Shaping a minibinder against a KOW domain-containing protein

The surface this binder covers is a stretch of strands and neighbouring loops, rich in lysine and arginine, with a tryptophan among them. It belongs to a KOW domain-containing protein from a Clostridiaceae bacterium. The binder is a helical miniprotein of 84 residues.

Target sequence: MKAYCIFCKTGSENYVKQQVNKIDNAIEAIVPVRVLWEKCKGKWETRERLLLPGYVFLYYEGDLPDDTLRVLIRQYRLLEYDTGKKELWGYDYNYAMWIYSHNGRIEVSRALFEGDMVKVIDGPLADGIGKIIKLDRHKRRAWVEFEFAGKIFRVSLSVVDITPY

Starting binder sequence: MSLEELLEDFDEDKILKKPSDDETEEIHEKYQKALMKLYEAVFKYGDDFSDEDDRIVNILLGAAGANSEKIKQIEKVINFLENQ

In silico complex, binder last:
Amino acid sequence: MKAYCIFCKTGSENYVKQQVNKIDNAIEAIVPVRVLWEKCKGKWETRERLLLPGYVFLYYEGDLPDDTLRVLIRQYRLLEYDTGKKELWGYDYNYAMWIYSHNGRIEVSRALFEGDMVKVIDGPLADGIGKIIKLDRHKRRAWVEFEFAGKIFRVSLSVVDITPY
Amino acid sequence: MSLEELLEDFDEDKILKKPSDDETEEIHEKYQKALMKLYEAVFKYGDDFSDEDDRIVNILLGAAGANSEKIKQIEKVINFLENQ
């Protein structure tokens, strides 16, 4: 499976996803979201928030047909390396496949806490993508730092403390 | 002062559902810059948010279409956090 990334205006992600599927319905387009636990009026609720605003990830089995690639390049700004290559590779590929492996929905991770130490037991953060750089146990949040396309991103993701009493 | 008090007219439904009538390249660039600044301000200064203020921040950081009202609200929050 090969992966690509479209950059678009923030708020256009779902429209771009729909248009890409019309160009070639064999392309799987994903607008990744993070699932946050938020406390509202004393109750915990879940909300979906964008993971990377302005980013749409494309996945295709095998080589993308030349005609399809030409249409995409004409209409959209694809991530392109200095070599002219648009297929994601290295860490960027691993990040895109991490998103894919979670169906574009980065759900709550579960962890054990001991003092300042955290061990992720399961969920998206157990896969080793990114680095937890700050914890807020009361808010059930972790700040996670990762690199994609040569940029450093810091996003808050939900983490639940399952440490036994 | 809380973010809830700072943003008295804050209405999640209006912010998230408001159509983007006039999304220029300038507004898009300003919005992206404002979002990145908000992420950094919340990371640096956002340790003690109430549950309601946390929800407000998450709405502002969530992607709705870029618009001038959302940018204005984000800039108010950034200024408040950086000048506490």
């Amino acid at each position: 499976m090969k992966a690509y990334c479209i950059f678009c205006k923030t708020g256009s992600e779902n429209y771009v996803k729909q248009q890409v599927n019309k160009i070639d319905n064999a392309i799987e387009a994903i607008v990744p979201v993070r699932v946050l636990w938020e406390k509202c009026k004393g109750k915990w609720e879940t909300r979906e928030r964008l993971l990377l605003p302005g980013y749409v990830f494309l996945y295709y089995e095998g080589d993308l047909p030349d005609d399809t690639l030409r249409v995409l390049i004409r209409q959209y700004r694809l991530l392109e390396y200095d070599t002219g290559k648009k297929e994601l590779w290295g860490y960027d590929y691993n990040y895109a496949m991490w998103i894919y492996s979670h169906n574009g929905r980065i759900e709550v991770s579960r962890a054990l806490f001991e003092g300042d130490m955290v061990k992720v037991i399961d969920g998206p953060l157990a896969d080793g993508i990114g680095k937890i750089i700050k914890l807020d146990r009361h808010k059930r949040r972790a700040w996670v730092e990762f690199e994609f396309a040569g940029k450093i991103f810091r996003v808050s993701l939900s983490v639940v403390d399952i440490t036994p009493y | 002062m809380s973010l809830e008090e700072l943003l008295e007219d804050f209405d999640e439904d209006k912010i998230l559902k408001k159509p983007s009538d006039d999304e220029t390249e300038e507004i898009h660039e300003k919005y992206q810059k404002a979002l990145m600044k908000l992420y950094e301000a919340v990371f640096k200064y956002g340790d003690d948010f109430s549950d309601e203020d946390d929800r407000i921040v998450n709405i502002l950081l969530g992607a709705a279409g870029a618009n001038s009202e959302k940018i204005k609200q984000i800039e108010k929050v950034i200024n408040f956090l950086e000048n506490q």

Every structure and outcome here comes from a computer prediction, and none is measured. All mutations are in the binder, and each mutant is compared with the working design, the best version so far.

What is the expected affinity change for glutamine 32 to lysine with lysine 70 to leucine?

Prediction: None to speak of, so neither mutation is kept. Gln32 hydrogen-bonds to target Thr10, whereas Lys32 finds no lasting partner, and position 70 has none either way. Binder Tyr39 also loses its hydrogen bond to target Arg34, while binder Glu12 gains a salt bridge to target Arg49. The losses and the gain may cancel.

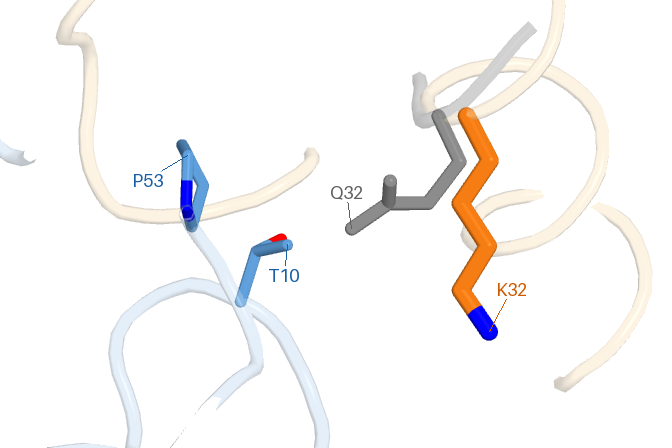
Glutamine 32 to lysine, with the old side chain in gray, the new one in orange, and target Thr10 and Pro53 in blue. Only one of the repeated predictions is pictured each time, with dashes for its possible hydrogen bonds; the text follows the consensus of the predictions, so the two can differ.

Does aspartate 54 to tryptophan with isoleucine 59 to aspartate make a better binder?

Prediction: No, a poorer one, with no reliable placement on the target. Asp54, in helix 3, lies against target Lys139 and forms a salt bridge with target Arg141, while Ile59 only grazes target Arg49. Putting a bulky neutral ring beside two positive side chains is a plausible cause, though Asp59 may contribute.

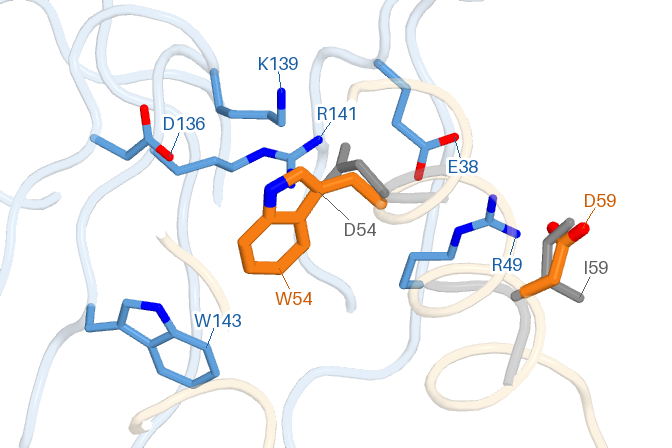
Aspartate 54 to tryptophan and isoleucine 59 to aspartate, laid onto the earlier pose, with target Arg49, Lys139 and Arg141.

Is the binder worse after histidine 28 to glutamine and alanine 63 to phenylalanine?

Prediction: Yes, it is expected to bind worse. His28, in helix 2, rests against target Lys9 and Thr10, and the loop residue Ala63 has no stable contact. The mutant's binding geometry is uncertain, so the contacts cannot say which mutation is responsible.

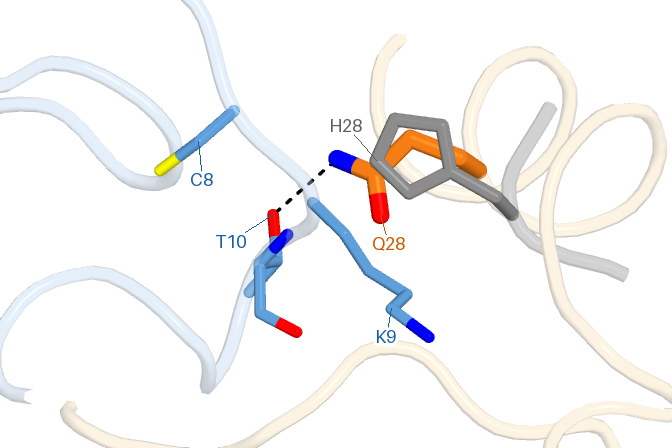
Histidine 28 to glutamine, with target Cys8, Lys9 and Thr10.

How should affinity respond to asparagine 58 to tyrosine?

Prediction: A decrease. Asn58, in helix 3, fits against target Leu36 and Glu38 and hydrogen-bonds to the latter. With tyrosine, no convincing complex emerges. The ring is probably too large for a spot that suits a small amide.

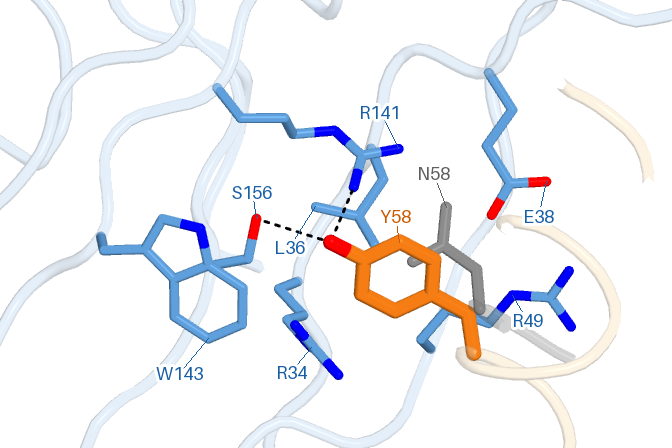
Asparagine 58 to tyrosine, with target Leu36, Glu38 and Arg141.

Would histidine 28 to leucine with phenylalanine 43 to glutamine improve on the working design?

Prediction: No, the mutant ranks lower and lacks a dependable pose. Phe43, in helix 2, nestles against target Ile133, Lys134 and Trp143, and its backbone hydrogen-bonds to that lysine. A polar glutamine seems a poor substitute on this largely nonpolar patch, although replacing His28 beside target Lys9 and Thr10 could also matter.

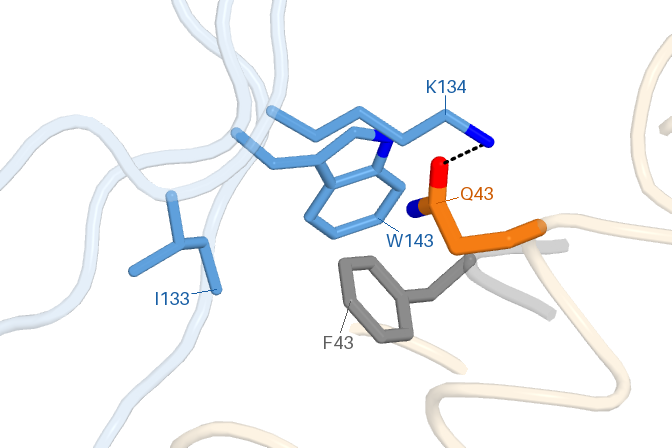
Phenylalanine 43 to glutamine, with target Ile133, Lys134 and Trp143.

Does phenylalanine 43 to leucine, on its own, leave a worse binder?

Prediction: Yes, modelled binding is weaker, and the binder's position becomes unclear. Leucine is still hydrophobic, so greasiness alone appears insufficient. Target Ile133, Lys134 and Trp143 probably need the breadth of the aromatic ring.

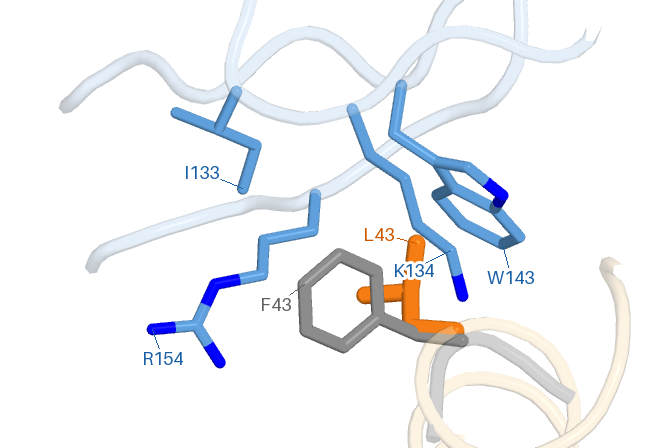
Phenylalanine 43 to leucine, laid onto the earlier pose, with target Ile133, Lys134 and Trp143.

What affinity change is expected from aspartate 47 to leucine with aspartate 54 to glutamate?

Prediction: A decrease, with no well-defined complex. Asp47, in the loop after helix 2, forms a salt bridge with target Lys134 that leucine cannot make. Glu54 keeps the charge that pairs with target Arg141, but its extra length may misplace it. Either change could account for the loss.

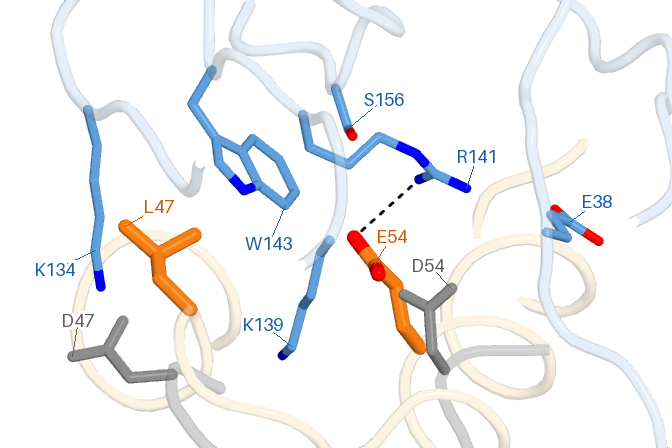
Aspartate 47 to leucine and aspartate 54 to glutamate, with target Lys134, Lys139 and Arg141.

Is the mutant with phenylalanine 43 to lysine and aspartate 54 to glutamine the better binder?

Prediction: No, it is the poorer one, and it cannot be placed with confidence. Lysine would put a positive charge where the ring met target Lys134, and glutamine removes the charge that paired with target Arg141. Both seem ill suited to a positive surface.

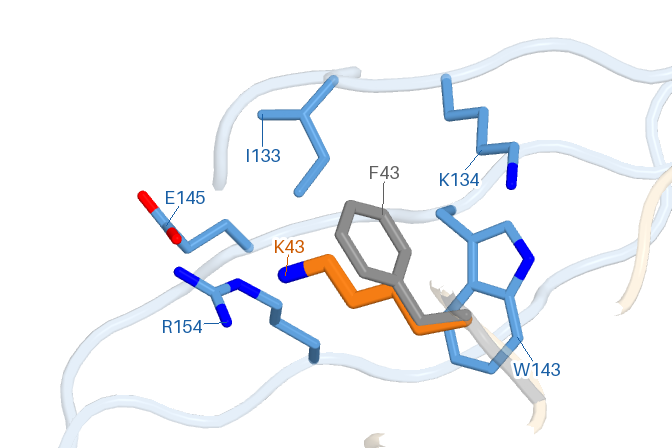
Phenylalanine 43 to lysine, laid onto the earlier pose, with target Ile133, Lys134 and Trp143.

Is binding worse after aspartate 47 to threonine and aspartate 54 to serine?

Prediction: Yes, computed binding is worse and the pose is unresolved. These small side chains can hydrogen-bond, but cannot reproduce the salt bridges to target Lys134 and Arg141. Polarity without charge seems inadequate at one or both positions.

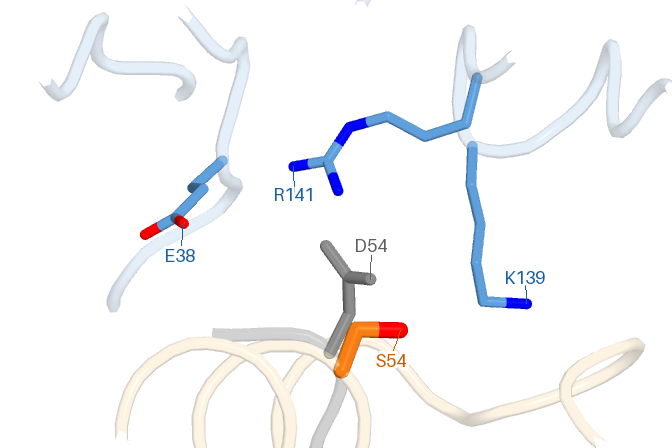
Aspartate 54 to serine, with target Glu38, Lys139 and Arg141.

Which way should affinity move with arginine 55 to methionine and asparagine 58 to aspartate?

Prediction: Down, with no trustworthy structure for the complex. Arg55 leans on target Cys40, and Asn58 hydrogen-bonds to target Glu38. Aspartate matches asparagine in size but sets a negative charge against that glutamate. Repulsion is a likely factor, though the effect of Met55 is not separated from it.

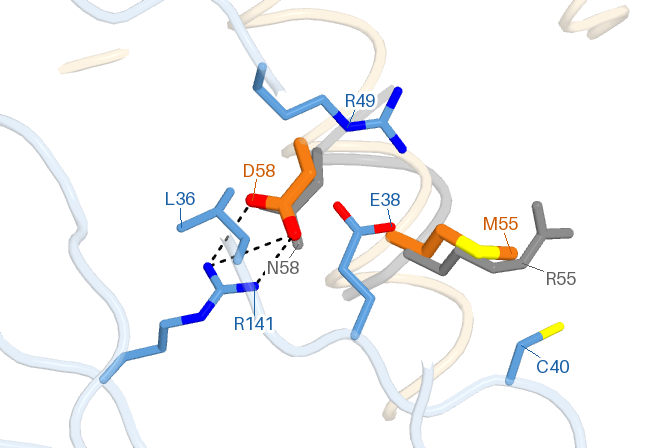
Arginine 55 to methionine and asparagine 58 to aspartate, with target Leu36, Glu38 and Cys40.

Do histidine 28 to glutamine and methionine 36 to aspartate give a better binder?

Prediction: Yes, a better one, and it becomes the working design. Gln28 keeps histidine's contact with target Lys9 but not with target Thr10, and position 36 has no consistent partner before or after. The contacts therefore do not explain the gain. Extra negative charge may suit this positive surface, but neither mutation is tested alone, and the same glutamine fares worse when paired with Phe63.

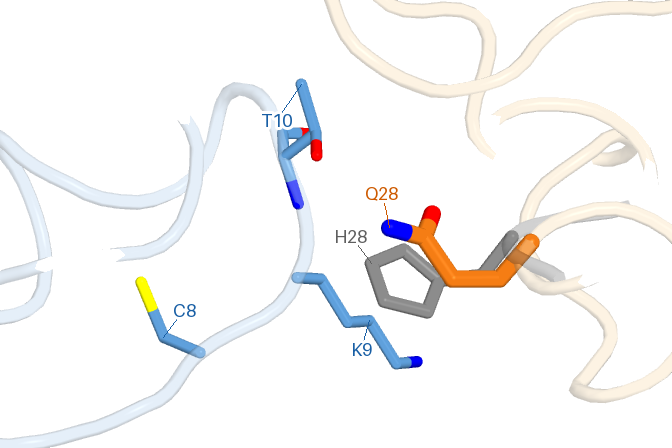
Histidine 28 to glutamine, with target Cys8, Lys9 and Thr10.

Is the binder worse with glutamine 28 to tyrosine and aspartate 51 to glutamate?

Prediction: Yes, it is expected to bind far worse, with no clear docking position. Gln28 touches target Lys9, and Asp51, in helix 3, touches target Lys39. Both replacements are larger, so crowding at either site is possible.

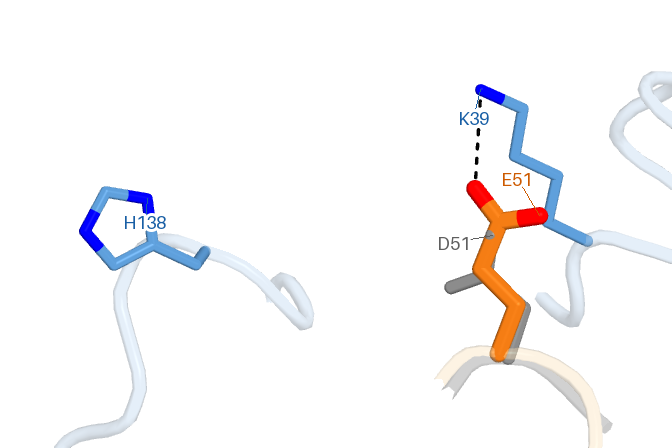
Aspartate 51 to glutamate, with target Lys39 and His138.

What is the expected affinity change for tyrosine 39 to asparagine?

Prediction: An increase, and the mutation is carried forward. Tyr39, in helix 2, lies against target Trp143 and hydrogen-bonds to target Arg34. Asn39 keeps the tryptophan contact and bonds instead to the backbone of target Arg154. A short amide gripping a strand's backbone may seat the helix more snugly.

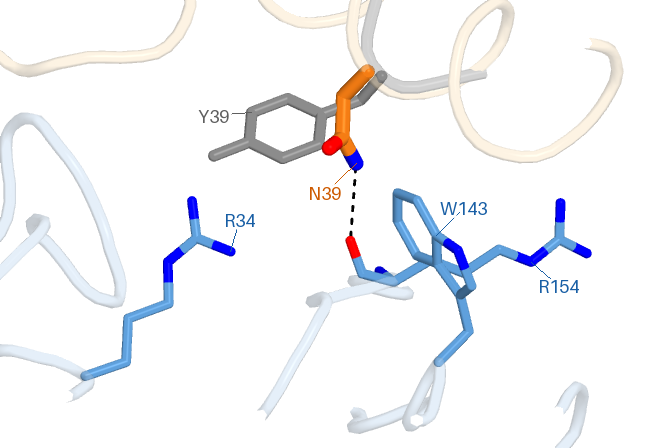
Tyrosine 39 to asparagine, with target Arg34, Trp143 and Arg154.

Does aspartate 47 to lysine with leucine 61 to phenylalanine beat the working design?

Prediction: No, it is a far poorer binder. The salt bridge to target Lys134 disappears, and Lys47 merely brushes target Asp136. Position 61 trades a glancing contact with target Pro53 for one with target Arg34. The charge reversal is the likelier cause, although it is not isolated.

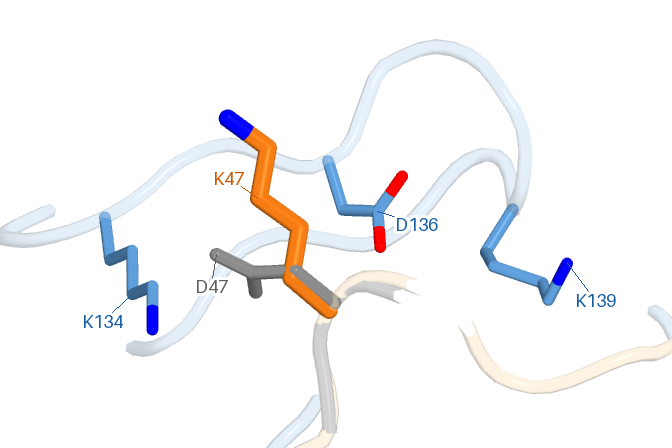
Aspartate 47 to lysine, with target Lys134, Asp136 and Lys139.

Do glutamine 32 to glutamate and phenylalanine 43 to lysine make the binder worse?

Prediction: Yes, much worse, and no credible pose remains. Gln32 hydrogen-bonds to target Thr10, and Phe43 by now contacts target Arg154 as well as target Ile133, Lys134 and Trp143. The result fits the other replacements of this ring, though Glu32 may add to the loss.

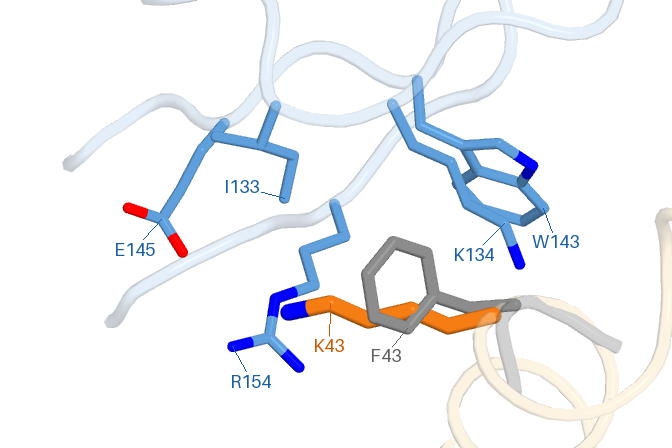
Phenylalanine 43 to lysine, laid onto the earlier pose, with target Lys134, Trp143 and Arg154.

What should happen to affinity with glutamate 12 to serine and aspartate 54 to alanine?

Prediction: A large decrease, leaving the binding mode in doubt. Glu12, in helix 1, only skims target Arg47, whereas Asp54 engages target Lys139 and Arg141. Losing the salt bridge at 54 is the more obvious explanation, but both mutations remove negative charge.

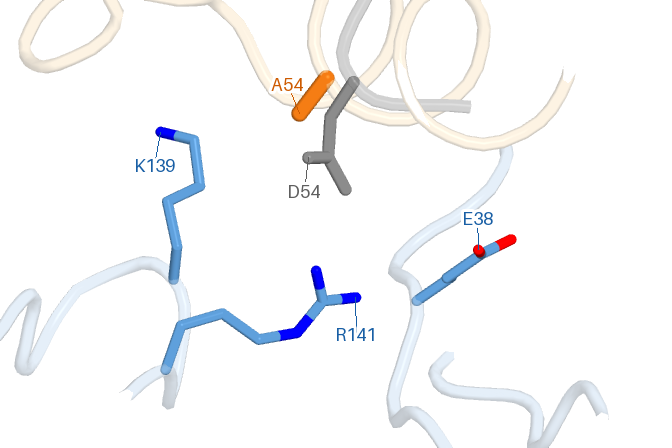
Aspartate 54 to alanine, with target Glu38, Lys139 and Arg141.

Is the binder better with phenylalanine 49 to leucine and glycine 62 to glutamine?

Prediction: Yes, and both mutations join the working design. Loop position 49 hydrogen-bonds to target Lys139 through its backbone, and leucine preserves that bond. Gly62 has no regular partner, but Gln62 reaches from helix 3 to target Arg49. Binder Ala63 also settles against target Pro53, while binder Gln32 loses its bond to target Thr10. The new packing may outweigh that loss, though Leu49 could share the credit.

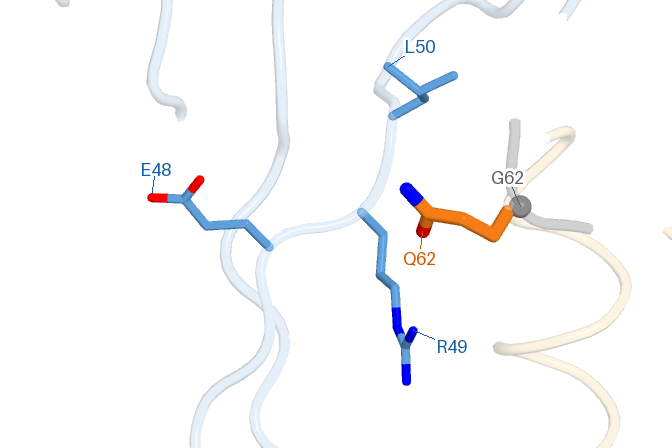
Glycine 62 to glutamine, with target Glu48, Arg49 and Leu50.

Is the binder worse after alanine 63 to glycine and alanine 64 to glycine?

Prediction: No, it is expected to bind better, and both mutations are kept. Ala63 touches target Pro53 and shares a backbone hydrogen bond with target Gly11, whereas Gly63 only grazes target Thr10. Position 64 goes from brushing target Gly11 to bonding with target Thr10 through its own backbone. Elsewhere, binder Pro19 meets target Lys9 and Ser12, binder Gln62 bonds to the backbone of target Leu50, and binder Arg55 leaves target Cys40. Glycine's flexibility may let the loop find a closer fit.

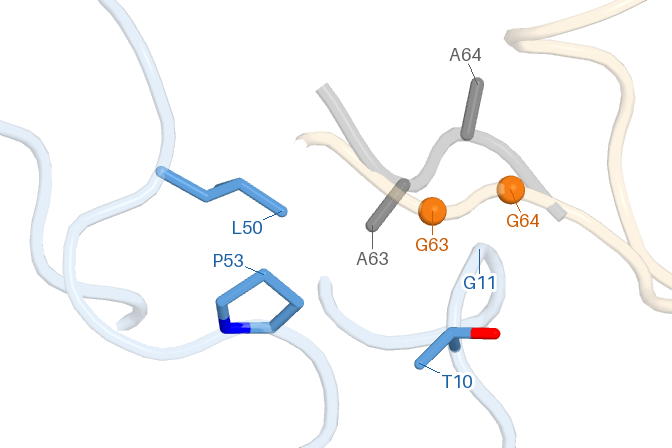
Alanine 63 to glycine and alanine 64 to glycine, with target Thr10, Gly11, Leu50 and Pro53.

This mutant is the best design overall. It carries Gln28, Asp36, Asn39, Leu49, Gln62, Gly63 and Gly64, has a confidently modelled interface, and is predicted to bind far better than the start.

Final binder sequence: MSLEELLEDFDEDKILKKPSDDETEEIQEKYQKALDKLNEAVFKYGDDLSDEDDRIVNILLQGGGANSEKIKQIEKVINFLENQ

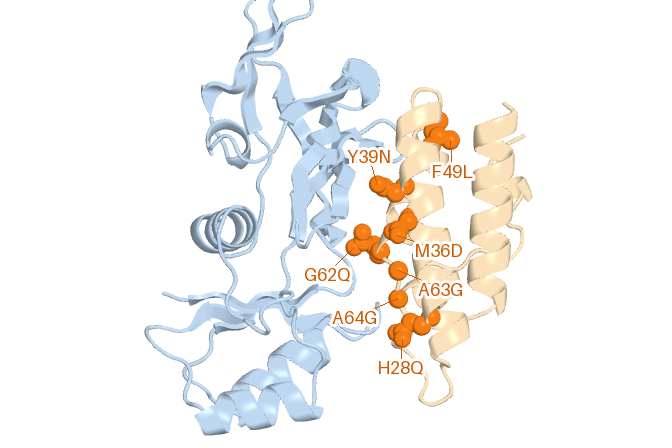
The whole final complex, with the target in pale blue, the binder in pale orange, and side chains that differ from the start as orange spheres.

What does this target want from a binder? The predictions favor Phe43 against target Ile133, Lys134 and Trp143, with binder Val42 and Asn39 also touching the tryptophan. Around that patch they favor acidic side chains: Asp47 for target Lys134 and Asp54 for target Arg141, although each is changed only alongside another mutation. In the final complex, binder Asp36 and Glu40 also form salt bridges, with target Lys151 and Arg154 respectively.

The predictions also favor neutral amides as hydrogen-bonding partners: Asn39 for the backbone of target Arg154, Asn58 for target Glu38, and Gln62 for the backbone of target Leu50. Beside target Thr10, they prefer a pair of glycines at binder positions 63 and 64. They argue against giving up the ring at 43, removing or reversing the charge at 47, replacing the aspartate at 54, and putting bulk, or probably negative charge, at 58.